The target is a DUF1670 domain-containing protein from Bacillota.

Target sequence: MNQVFRKHGAPGLYHDIGPSISHKAWIVSIYLEYKTYSEIARTTRHSTTSIKRYIMDFARVVLCIQKGLSLTETAHIAGISERLAREYAGLYLRYNTPEHAERLQDLITKASRNVAGQEQKGGLAVS

Starting binder sequence: QKEDEIIDEIMSLIEFFLVLLEAIIEIAKKTKNPKYIKSLEKQAKKFFDAYVKRIEKILKESSQ

Predicted complex (target, then binder):
């Protein structure tokens, strides 16, 4: 178990999230396992600010694939690399299960409100 | 040139949709709960519809 939290990637615990995943995808997976921000910060040695950013970027990837966007468009909108966007998409599909639905849906709902708020406030509606 | 850009755009959509579909299929192989399998099927249909709609729009605009 300690290898899961000390290594990049967690192949045995999460059953092929990938042979190696980024720290960011690893952090998001811990969140999807219902850990608190404090638990994640201690385990991964990342600030809660960074953790919240990674989680929101992940949620943006989910919104993009639900709209049928390409990998390049998804990565651009989420503000991340294509490699990380692909990792996040795979993570979503793996955790899109009844056991993780509550946290996943809450996250997607919060991200949807953020996008809608930006469209209402921002020049997107005017442009 | 322009046709190459259109083909590249469509191919990138198809490629990403196939990645998503493969992952859904792998999850479906691991679950035995019929309710969850139906949910995954519904999700796959939603992705299919979204990606086809985008490809159709690209093709329609390119024929203008």
């Amino acid at each position: 178990m300690n290898q899961v939290f000390r290594k990049h990637g967690a192949p045995g615990l999460y059953h092929d999230i990938g042979p190696s995943i980024s720290h960011k995808a690893w952090i998001v997976s811990i969140y999807l396992e219902y850990k608190t921000y404090s638990e994640i910060a201690r385990t991964t040695r990342h600030s809660t600010t960074s953790i919240k950013r990674y989680i929101m970027d992940f949620a943006r990837v989910v919104l993009c694939i639900q709209k049928g966007l390409s990998l390049t468009e998804t990565a651009h909108i989420a503000g991340i690399s294509e490699r990380l966007a692909r990792e996040y998409a795979g993570l979503y599909l793996r955790y899109n299960t009844p056991e993780h639905a509550e946290r996943l849906q809450d996250l997607i709902t919060k991200a949807s409100r953020n996008v809608a708020g930006q469209e209402q406030k921002g020049g997107l509606a005017v442009s | 040139q322009k046709e190459d850009e259109i083909i590249d755009e469509i191919m990138s959509l198809i490629e990403f949709f196939l990645v998503l579909l493969e992952a859904i299929i792998e999850i479906a192989k691991k679950t035995k709960n019929p309710k969850y399998i139906k949910s995954l099927e519904k999700q796959a249909k939603k992705f299919f519809d979204a990606y086809v709609k985008r490809i159709e729009k690209i093709l329609k605009e390119s024929s203008q």

All structures and effects described here are a model's predictions, plausible but not verified by experiment.

## Mutant 1

With E15S and A23E in the binder's first helix, predicted recognition of the target is far better than for the starting design. S15 gives up the salt bridge to target R86, while E23 rests against target L93 as the alanine does. These contacts do not explain so large a gain. Both swaps enter the baseline, the best design so far.

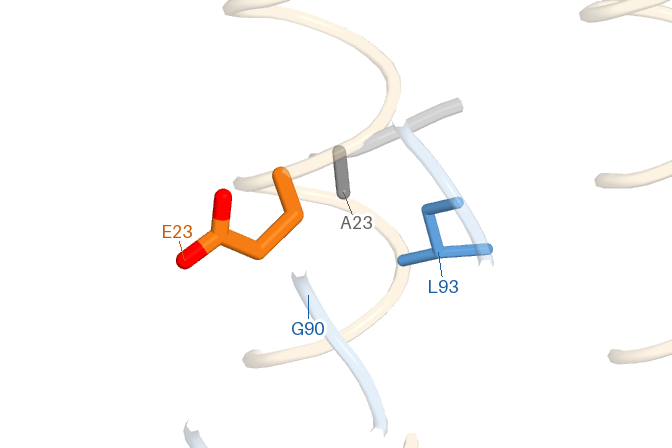
A23E beside target G90 and L93, with the old side chain gray, the new one orange and target residues blue. These views use one predicted model apiece and draw its polar contacts as dashes; the description keeps to bonds found in a majority of the models.

## Mutant 2

If L13A, L40Y and Q43L are introduced, binding is predicted to improve. In the second helix, L43 trades a hydrogen bond to target N96 for packing against target L93 and N96, plausibly a better match for the nonpolar L93. Y40 brushes target L93, R94, N96 and T97, where the leucine has no steady contact. A13 only grazes target G68 and S70, whereas L13 lies against target L69 and S70. Binder Y36 also gains a hydrogen bond to target E99. All three swaps carry forward.

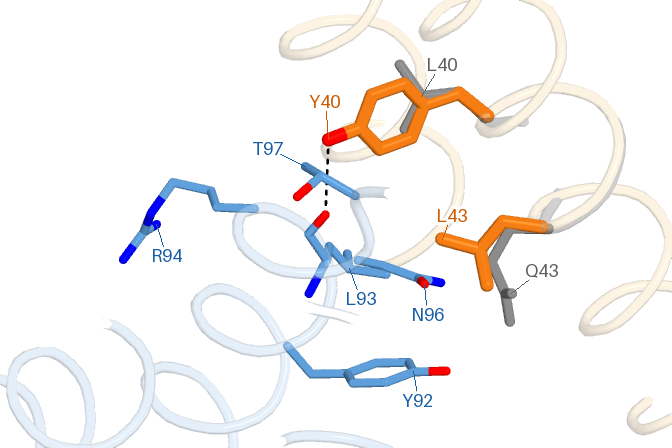
Q43L and L40Y with target Y92, L93, R94, N96 and T97.

## Mutant 3

The mutant with V19E, I27L, Y36T and F47V is predicted to be beneficial for binding. E19 turns simple packing against target R86 into a salt bridge, and L27 keeps the contacts with target L93 and R94. The smaller T36 loses the hydrogen bond to target E99 and most contact with P98, while V47 leaves target Y92 and L93 and just reaches I65.

Elsewhere, binder L20 picks up target L93, and binder Y40 settles against target T97 and hydrogen-bonds to the R94 backbone. Removing two bulky rings may let the helices seat better, though no swap is isolated. All four join the baseline.

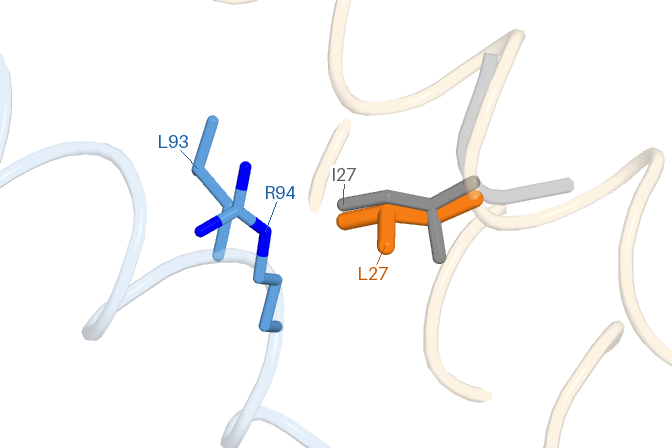
I27L next to target L93 and R94.

## Mutant 4

Next come E9R, F16L, L20M and R54K, and modelled binding is far weaker than the baseline's. The mutant has no reliable placement, so only the old contacts offer clues. Binder F16 lies against target I65, S70 and L71, and L20 against target I65 and L93. Binder R54 rests on target G68 and L69 and pairs with E73. Disturbing these plausibly outweighs any relief from removing E9's negative charge near target E73. The baseline stays.

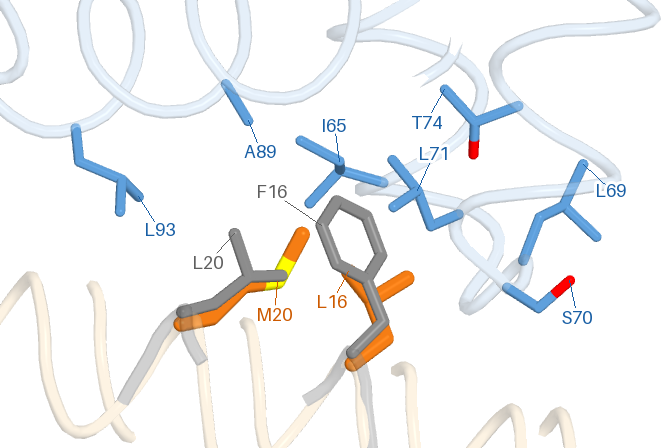
F16L and L20M, overlaid on the baseline pose, near target I65, S70, L71 and L93.

## Mutant 5

So, A13L, F16L, T36P and Y51L versus the baseline: the mutant is expected to bind much more weakly. Its position on the target is uncertain. Binder A13 and T36 make only glancing contacts, so the two aromatics are likelier causes. Besides shrinking F16, the mutant removes Y51, which covers target I65, G68 and L69 and hydrogen-bonds to the L69 backbone, something a leucine side chain cannot do. None is kept.

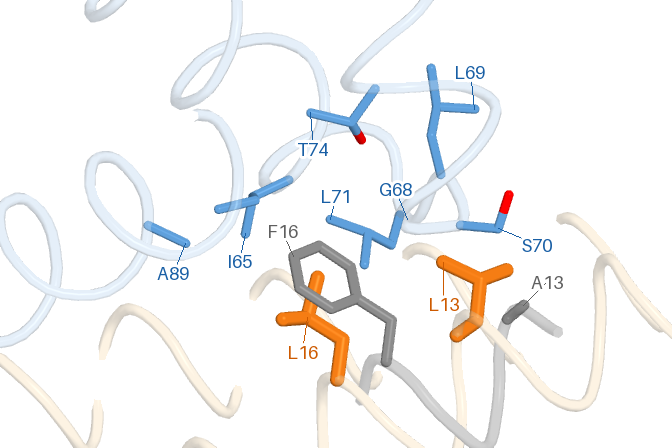
F16L and A13L, overlaid on the baseline pose, near target I65, G68, S70 and L71.

## Mutant 6

With I14L and E22S, predicted recognition of the target is about equal to the baseline's. Neither first-helix position has a steady target contact before or after, which probably explains the indifference. The baseline is unchanged.

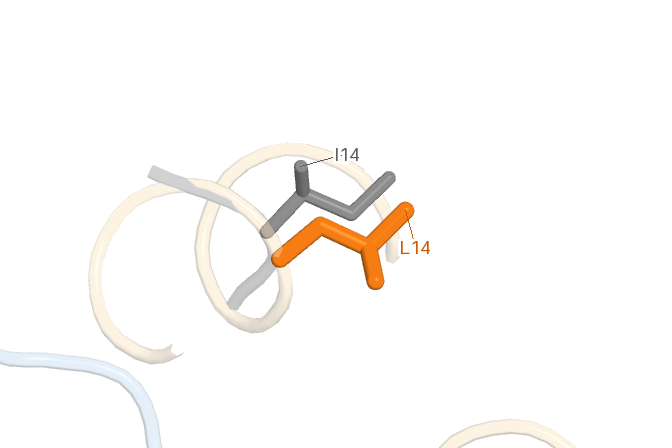
I14L, with no target residue close enough to draw.

## Mutant 7

If E19F, Y40R, L43F and Y51Q are introduced, the prediction is a severe loss of binding. No dependable pose emerges. F19 cannot form the salt bridge with target R86, and F43 adds bulk where leucine fits against target Y92, L93 and N96. Both tyrosines that hydrogen-bond to the target backbone, at R94 and L69, are also gone. Any of these could contribute, and all are dropped.

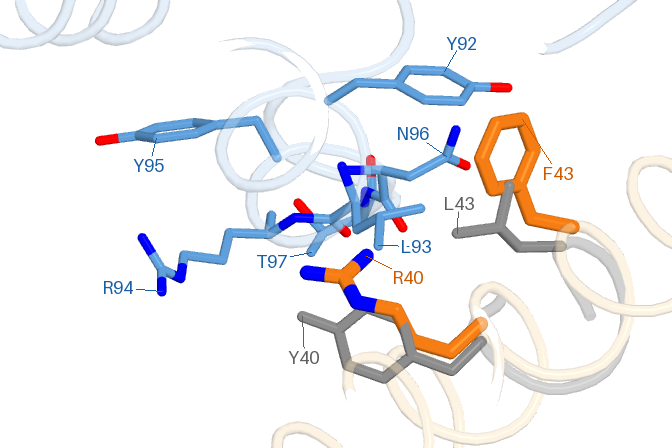
L43F and Y40R, overlaid on the baseline pose, near target Y92, L93, R94, N96 and T97.

## Mutant 8

E5D, D8R and K46Q together are predicted to be inconsequential for binding. Binder positions 5 and 8 stay off the target, even with the charge reversed at 8. Q46 loses only a faint touch on target Y92, which apparently matters little. The baseline stands.

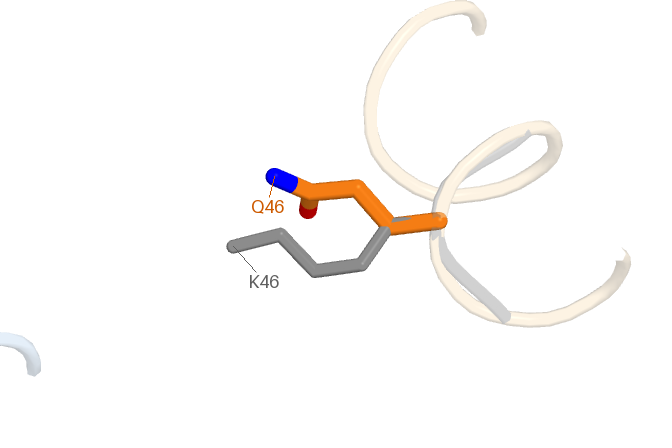
K46Q, with the baseline binder overlaid on the mutant's pose and no target residue near enough to draw.

## Mutant 9

For E23I, I37K, V52S and S62L, computed binding is on par with the baseline. I23 sits against target L93 as the glutamate does, suggesting that this contact needs the side chain's carbons rather than its charge. The other three positions remain clear of the target, and binder T36 gains packing on target T97 without evident benefit. The swaps are not adopted.

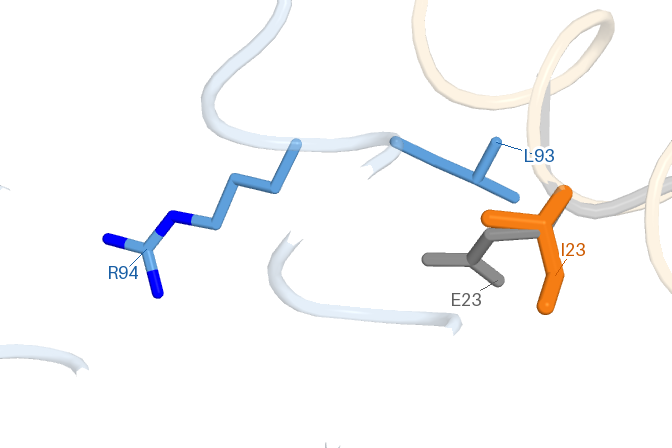
E23I beside target L93 and R94.

## Mutant 10

Set against the baseline, the F16L, L20Q, E23Q and R54H mutant is predicted to bind far more weakly. The model cannot place it with confidence. Q20 would put a polar amide against the nonpolar target I65 and L93, and the shorter, mostly neutral H54 is a poor partner for target E73. F16L appears in a third large loss, although never alone. The baseline is retained.

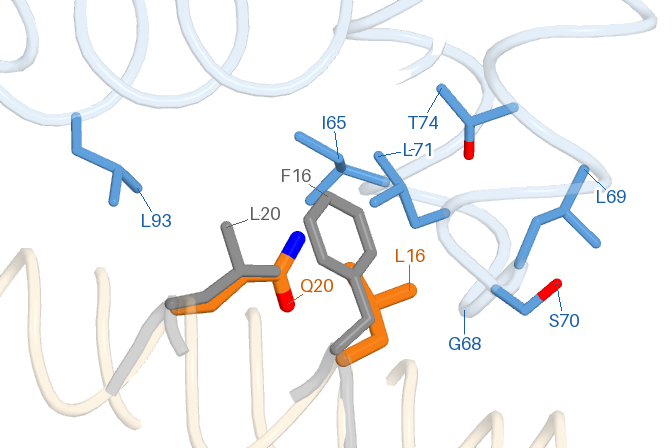
F16L and L20Q, overlaid on the baseline pose, near target I65, S70, L71 and L93.

## Mutant 11

With E9K and T36V, recognition of the target is predicted to match the baseline's. K9 removes the like-charge pairing with target E73 but forms no steady contact, so that repulsion seems to cost little. V36 skims target T97 and P98 much as threonine does, without reaching E99. Neither swap carries forward.

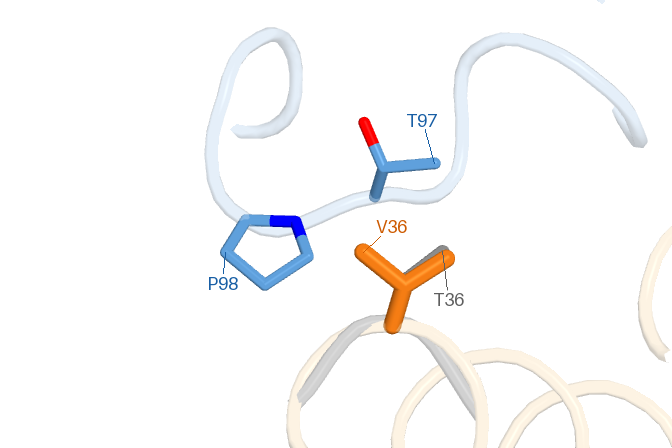
T36V near target T97 and P98, with the baseline binder overlaid on the mutant's pose.

## Mutant 12

If E9D and L43F are introduced, binding is expected to be strongly impaired. F43 still meets target Y92 and L93 but loses N96, and the binder shifts. Binder Y40 loses its hydrogen bond to the target R94 backbone and its packing on T97, and binder A50 parts from target Q66. D9 has no steady contact, and position 9 tolerates lysine, so the likelier cause is a ring too bulky for position 43. Both swaps are discarded.

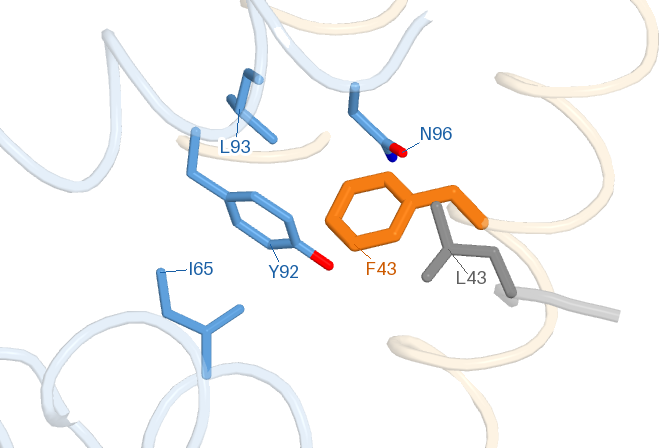
L43F among target I65, Y92, L93 and N96.

## Mutant 13

The combination of E9Y, L20V and E23Y is predicted to be highly detrimental to binding. Y9 gains packing and a hydrogen bond with target E73, and Y23 reaches target G90 as well as L93. The shorter V20, however, keeps target L93 and loses I65. That gap in the nonpolar center may be the cause, though the tyrosines cannot be cleared. The baseline remains.

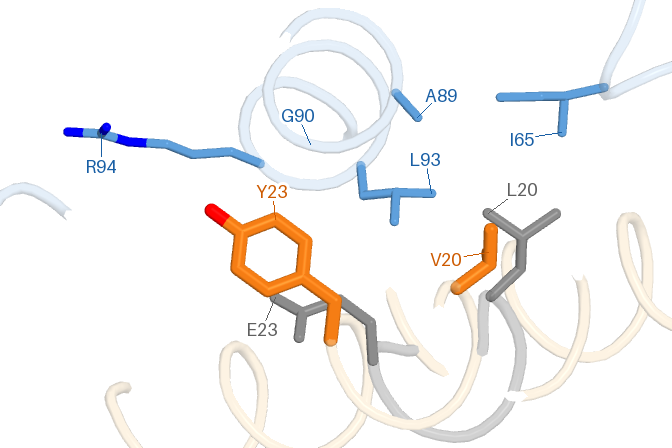
E23Y and L20V with target I65, A89, G90, L93 and R94.

## Mutant 14

With S12E, I37K and V52S, modelled binding is level with the baseline. E12 brushes target T72 in addition to S70, but both contacts are marginal. K37 and S52 again stay away from the target, and binder T36 again leans on target T97. None of the swaps is kept.

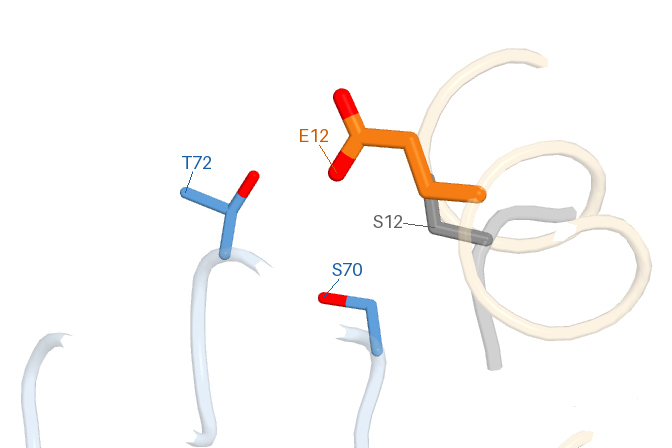
S12E near target S70 and T72.

## Mutant 15

So, I14L, K38E and V47I versus the baseline: the two are predicted to bind about the same. I47's extra carbon turns a light touch on target I65 into real packing, with no apparent reward. Binder positions 14 and 38 make no steady contact with either residue. The baseline holds.

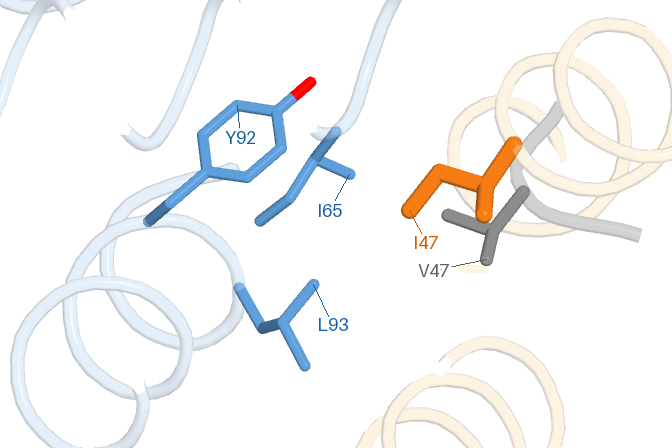
V47I with target I65, Y92 and L93.

## Mutant 16

With L27Y, T36Y, Y51S and R54E, predicted recognition of the target is far poorer than the baseline's. No trustworthy pose is found. S51 is too small to cover target I65, G68 and L69, and E54 would face target E73 with a like charge instead of a salt bridge. Y27 may also crowd target L93 and R94. The swaps are dropped.

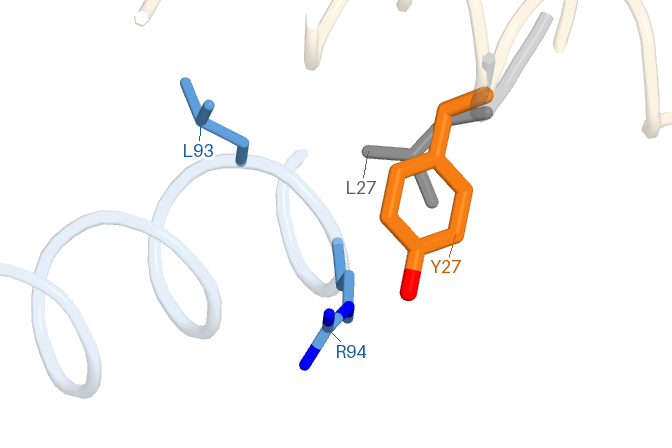
L27Y, overlaid on the baseline pose, beside target L93 and R94.

## The final design

The best design overall is mutant 3, which carries L13A, E15S, V19E, A23E, I27L, Y36T, L40Y, Q43L and F47V. It is predicted to bind far better than the starting design, with a confidently modelled interface.

Final binder sequence: QKEDEIIDEIMSAISFFLELLEEIIELAKKTKNPKTIKSYEKLAKKVFDAYVKRIEKILKESSQ

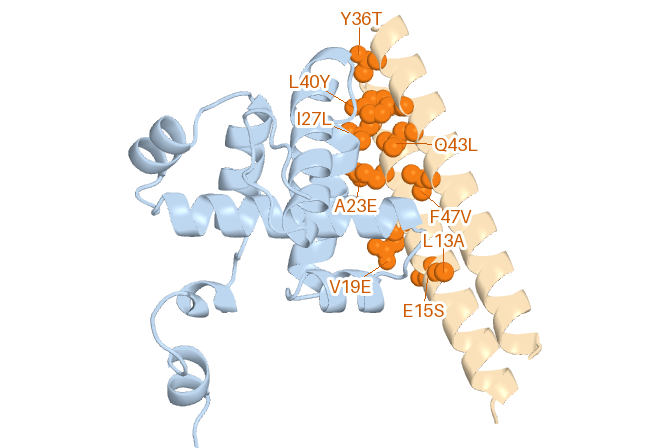
The final complex, with the target pale blue, the binder pale orange and side chains that differ from the start as orange spheres.

## What the target wants

The predictions favor a closely fitted nonpolar center over target I65 and L93, supplied by binder F16, L20, I24, L27 and L43. Around it they favor tyrosines at binder positions 40 and 51, hydrogen-bonding to the target backbone at R94 and L69, and complementary charges: binder E19 for target R86 and binder R54 for target E73. These assignments are inferences, since every mutant combines several swaps.

Binder position 23 accepts glutamate or isoleucine against target L93, while 36 and 47 do well with modest, branched side chains. Positions off the interface, such as 5, 8, 14, 22, 37, 38, 52 and 62, tolerate the swaps tried.

The predictions argue against leucine at binder position 16, a shorter or polar residue at 20, phenylalanine at 43, and replacing Y51 or R54. Extra contacts at the rim do not appear to make up for a poorer fit in the center.